A binder for this flavin reductase-like domain protein from Actinomycetes had to fit a surface of strands and loops, where hydrophobic side chains lay among polar groups and exposed backbone. The chemical problem was to cover the former without depriving the latter of hydrogen bonds.

Target: MLGHFITGVTIVTAIHADEPVGFTCQSFGALSMDPPLVLLCPSKASASWPKAAASGRFGVNVLANNQIELCRRFAVSGGDKFADVTWTAAKLSGAPKLAGTVSWLECEIVTVHEAGDHWIVVARVLDLATVTDQQPLTFFRGTLAGFSSHEPPESPRVLATPASSNSNG

The starting design was a three-helix minibinder of 75 residues: GLTPPEKLQELMEEAQERVDERPELKDPDDRAKAFVETLAELVREELAKLPKDSDEHAFFKAILGVVEEVAAQMQ

Every structure was computed, and every verdict on binding came from prediction rather than measurement. Each step mutated the working design, the best so far, and was compared with it.

## Step 1: Position 5

The first mutation was P to E at position 5 in helix 1, where proline lay against target C41 and H118. The predicted effect was strongly negative. Glutamate hydrogen-bonded to target S27 and H118 but left C41, and binder Q9 lost a backbone hydrogen bond. This spot probably suited a compact, nonpolar ring better.

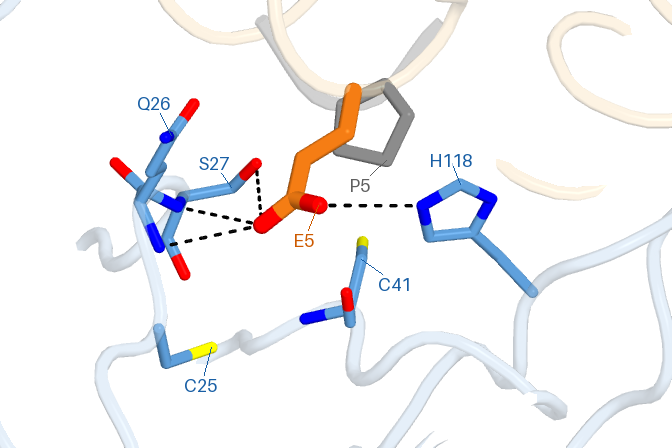
P to E at position 5 near target S27, C41 and H118, with the old side chain gray, the new orange and target residues blue. Here and below, any dashes link polar atoms that lie close in one sampled model; the text follows the consensus of the predictions, so the two can differ.

## Step 2: Positions 3, 10, 58 and 66

This step combined T to D at position 3, E to Q at 10, A to M at 58 and V to N at 66. T3 and A58 grazed the target, E10 hydrogen-bonded to the backbone of target R141, and V66 met target H113 and V122. The variant scored far below the working design, with no reliable pose. Making a hydrophobic contact polar at 66 was one possible cause.

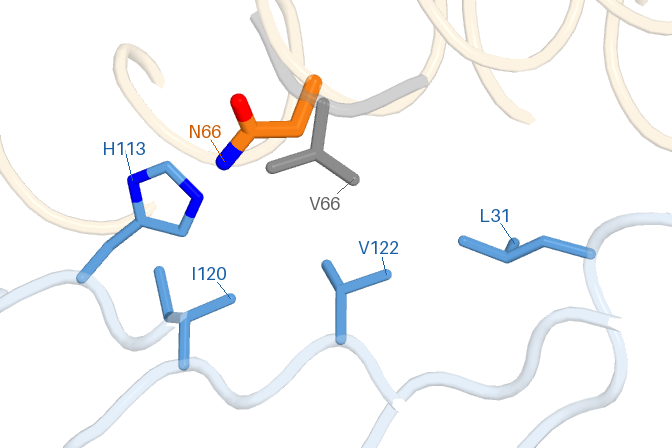
V to N at position 66, overlaid on the earlier pose near target H113 and V122.

## Step 3: Position 35

Helix 2 received F to N at position 35, whose ring only brushed target A30. This was expected to hurt. Asparagine held no steady contact, although binder E17 gained a salt bridge to target R141. So marginal an original contact did not explain the loss.

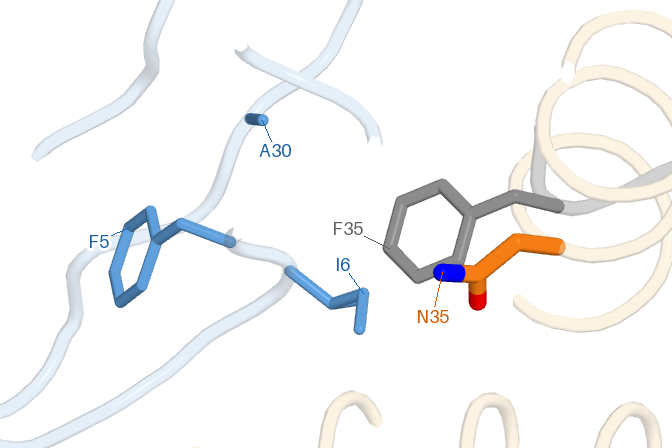
F to N at position 35 near target F5 and A30.

## Step 4: Positions 9 and 14

Q to Y at position 9 accompanied E to S at 14. Q9 had hydrogen-bonded to target T7 and the F28 backbone, while E14 had no steady partner. The pair was predicted to destabilize the complex. Tyrosine settled against target Q26, S27 and F28, but binder M12 and E13 lost contacts, perhaps displaced by its bulk.

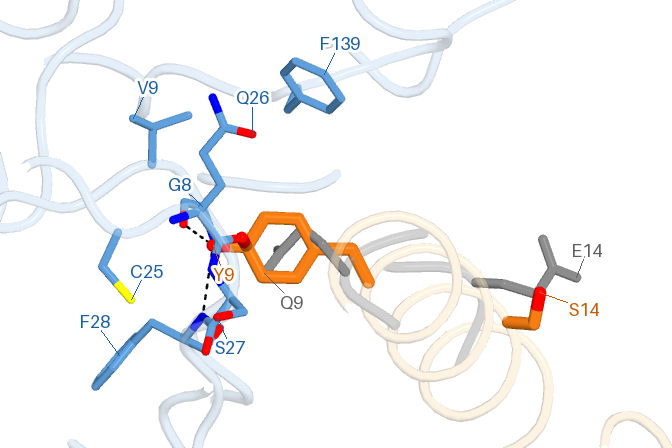
Q to Y at position 9 and E to S at 14, with target Q26, S27 and F28.

## Step 5: Positions 8 and 31

Next came L to M at position 8 and R to H at 31. L8 lightly touched target L39 and C41, and R31 skimmed target G3. A large drop in affinity was predicted, and no dependable pose emerged. Those faint contacts offered no explanation.

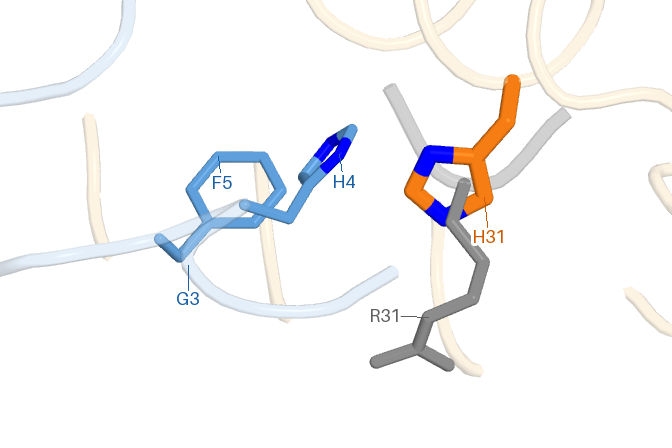
R to H at position 31 near target G3, H4 and F5.

## Step 6: Position 62

In helix 3, A to V at position 62 replaced a methyl group that scarcely reached target A115 and I120. It was expected to enhance affinity and entered the working design. Valine rested against target H113 and I120, apparently filling space that alanine had left open.

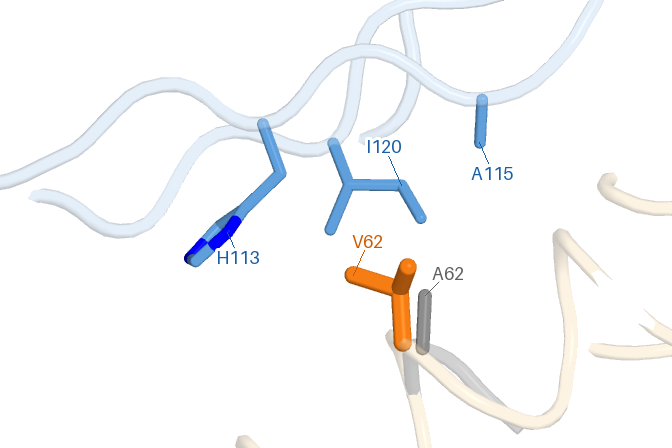
A to V at position 62 beside target H113, A115 and I120.

## Step 7: Position 9

Q to D at position 9 altered a residue now lying against target S27. The predicted effect was negative, despite a new hydrogen bond to that serine. The bond may not have repaid the cost of stripping water from a carboxylate.

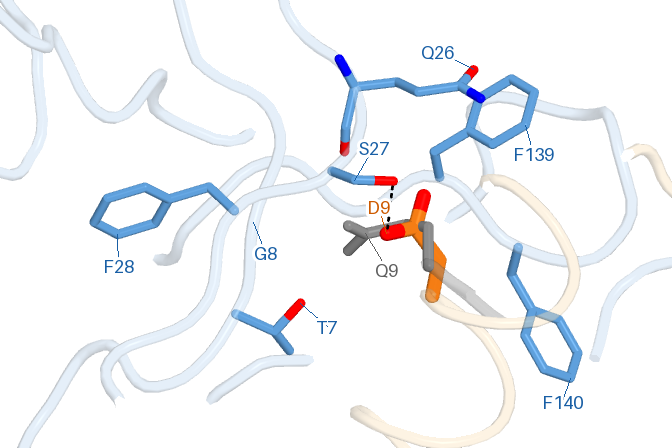
Q to D at position 9 near target S27 and F28.

## Step 8: Positions 13 and 35

E to S at position 13 was paired with F to M at 35, whose old side chains touched target T138 and F5, respectively. The variant scored below the working design. Methionine still met target F5, whereas serine merely grazed target T7. Shortening residue 13 was a plausible cause, though not isolated.

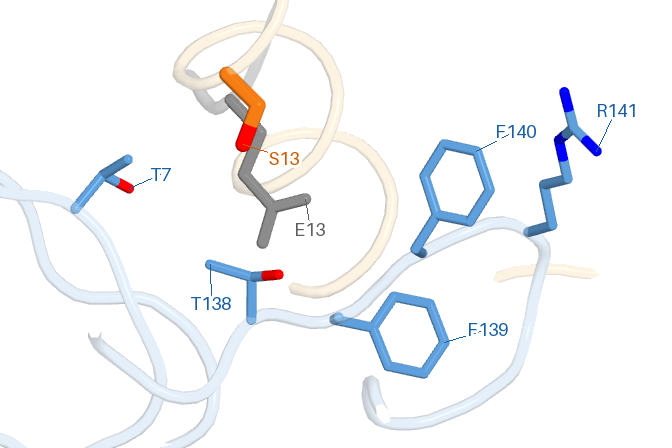
E to S at position 13 near target T7, T138 and F140.

## Step 9: Position 35

F to K at position 35 exchanged the ring adjoining target F5 for a charged chain. This was expected to reduce affinity. Lysine found no stable partner, and binder Q16 also left target F5. Like the asparagine result, this suggested a role for hydrophobic bulk here, perhaps in supporting the binder's fold.

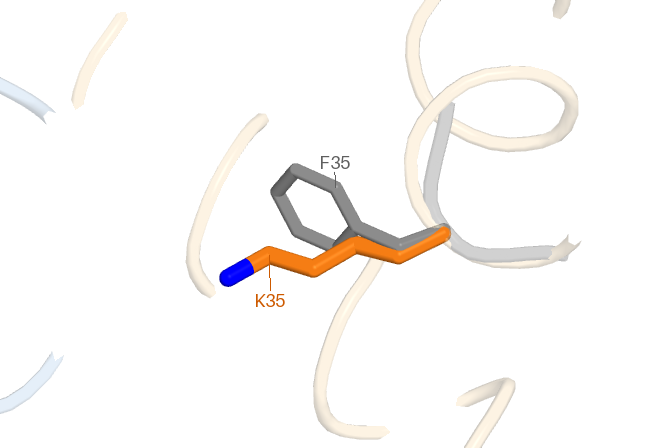
K replacing F at position 35, with the old binder overlaid on the new pose and no target residue close enough to draw.

## Step 10: Position 36

V to I at position 36 enlarged a helix 2 side chain touching target L31. The prediction was essentially unchanged, and valine stayed. Isoleucine met the same leucine, so its extra carbon seemed to add little.

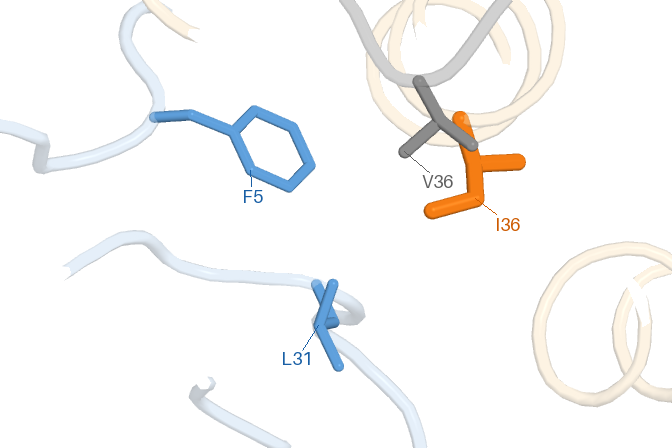
V to I at position 36 near target F5 and L31.

## Step 11: Positions 8 and 59

L to I at position 8 came with F to L at 59. L8 bordered target L39 and C41, while F59 spanned target C41, A115 and I120. Together they were predicted to destabilize the complex severely, leaving the pose uncertain. Leucine may have covered too little of the ring's patch, but position 8 had also changed in the unfavorable step 5.

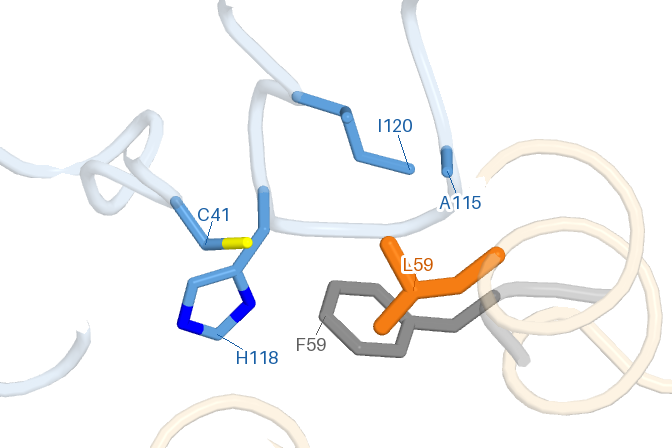
F to L at position 59 with target C41, A115, H118 and I120.

## Step 12: Positions 5, 9, 12 and 14

Helix 1 took P to E at position 5, Q to E at 9, M to R at 12 and E to L at 14. P5 had contacted target C41 and H118, Q9 target S27, and M12 target S27 through G29; E14 was free. The predicted effect was sharply negative, without a trustworthy pose. Three contact residues had become charged, and E5 had already fared badly alone.

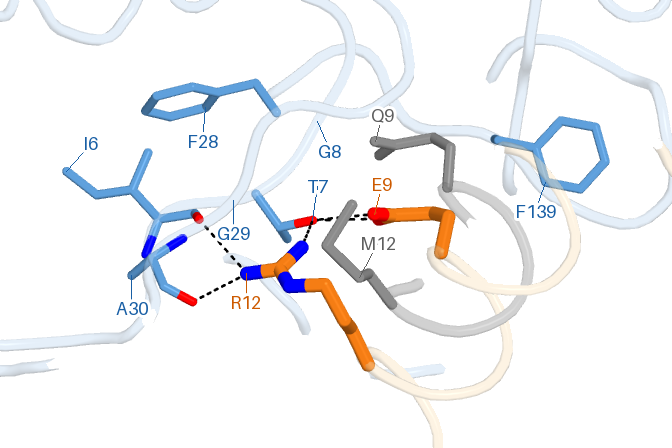
M to R at position 12 and Q to E at 9 near target T7, F28 and G29.

## Step 13: Position 63

I to R at position 63 replaced a helix 3 residue nestled against target L39 and I120. It was expected to hurt greatly, and the binder could not be placed reliably. A long, charged side chain was probably hard to bury between two aliphatic ones.

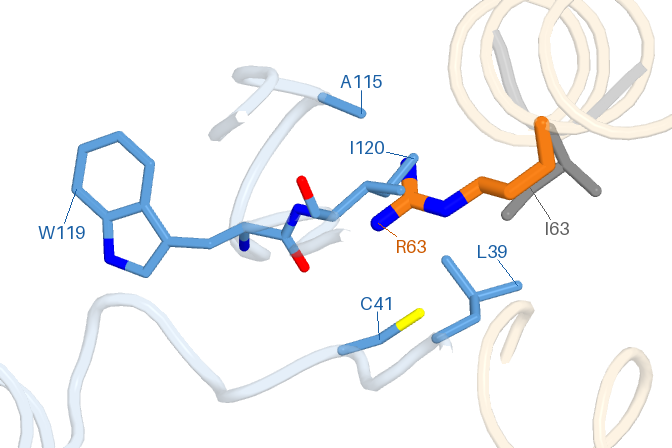
I to R at position 63, overlaid on the earlier pose near target L39 and I120.

## Step 14: Position 32

A to M at position 32 lengthened a helix 2 residue that touched target F5. The mutation was predicted to stabilize the complex and was kept. Methionine stretched across target A30, L31, S32 and M33, its flexible, nonpolar chain presumably covering surface beyond alanine's reach.

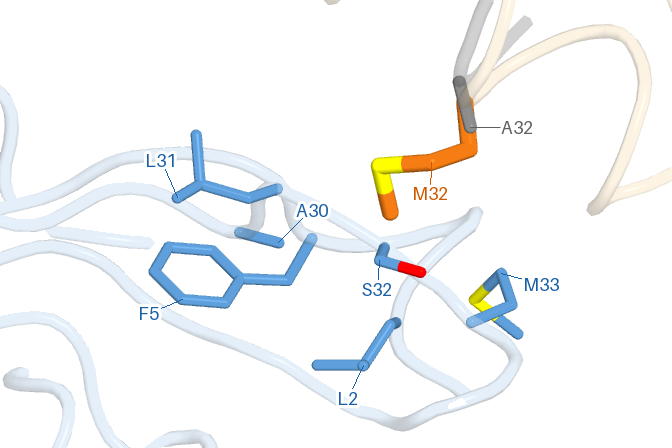
A to M at position 32 alongside target F5 and A30 through M33.

## Step 15: Position 55

D to N at position 55 neutralized a helix 3 residue with no lasting target contact. It scored level with the working design and was set aside. Asparagine only skimmed target G116, and contacts elsewhere shifted slightly, suggesting that this charge mattered little.

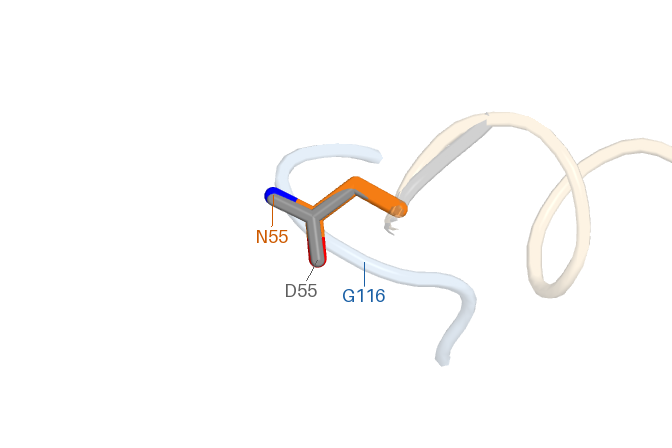
D to N at position 55 near target G116, with the old binder overlaid on the new pose.

## Step 16: Positions 6, 13, 29 and 55

This step joined E to W at position 6, E to M at 13, D to R at 29 and D to N at 55. E6 touched target F139, while E13 lay along target T138 through R141, hydrogen-bonding to backbone there. D29 brushed target M33, and D55 had no partner.

The combination was expected to help, and all four were kept. W6 reached target V9, Q26, F139, L144 and P162. M13 traded the hydrogen bonds for packing against target T7, T138 and F140. R29 remained marginal, and N55 met target D117. Greater hydrophobic coverage was a likely reason, though no single mutation could be credited.

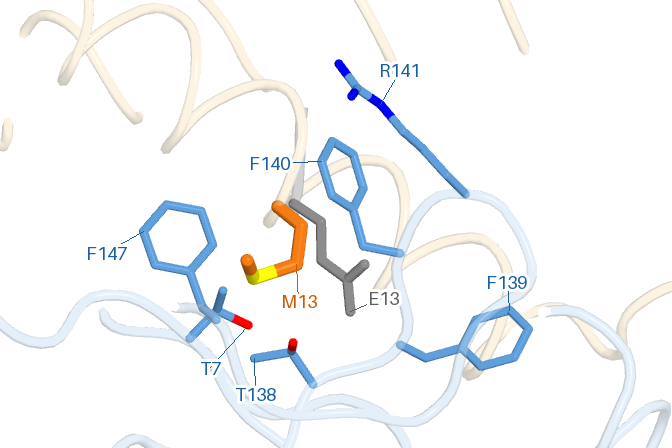
E to M at position 13 near target T7, T138 and F140.

## Step 17: Positions 14 and 63

E to L at position 14 was combined with I to A at 63. E14 just reached target F140, and I63 contacted target L39 and I120. The predicted effect was positive, and both were retained. L14 packed against target F140, while A63 barely met target I120. Binder V19 and P28 gained contacts with target F5 and G3 as some helix 1 contacts lapsed. Leucine may have supplied the gain, or alanine may have let the helices settle.

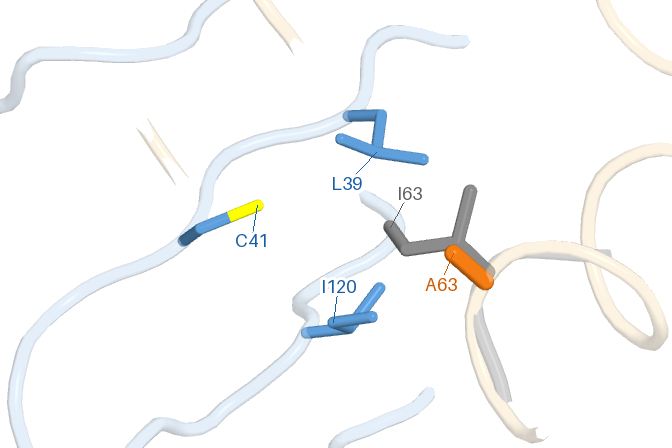
I to A at position 63 near target L39, C41 and I120.

## What the predictions favored

Step 17 gave the best design, with a confidently modelled interface and predicted binding far above the start: GLTPPWKLQELMMLAQERVDERPELKDPRDRMKAFVETLAELVREELAKLPKDSNEHAFFKVALGVVEEVAAQMQ

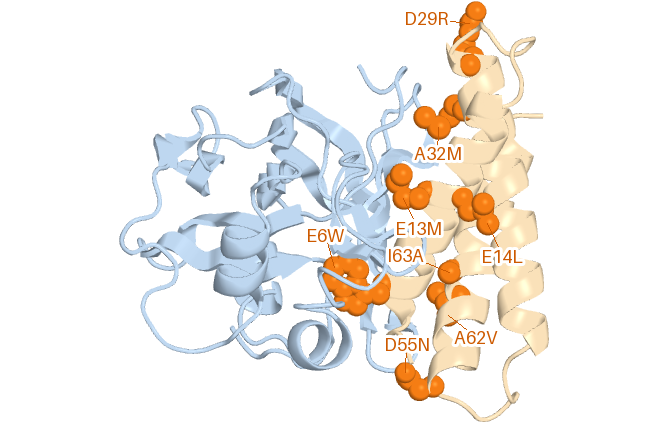
The final complex, with the target pale blue, the binder pale orange and side chains that differ from the start as orange spheres.

The predictions favored broad nonpolar coverage. The clearest evidence was for V62 against target H113 and I120, and M32 along target A30 through M33. Hydrophobic W6, M13 and L14 around target F139 and F140 were favored only within combinations.

Compact P5 and aromatic F35 outperformed their replacements, and either valine or isoleucine served at 36. M12, F59 and V66 also carried the modelled interface, although none was tested alone. Polar links remained, from binder E10 and E17 to target R141 and from N55 to target D117.

The substitutions to avoid were glutamate at 5, aspartate at 9, asparagine or lysine at 35, and arginine at 63, where alanine was tolerated. New hydrogen bonds did not rescue the added charges at 5 and 9.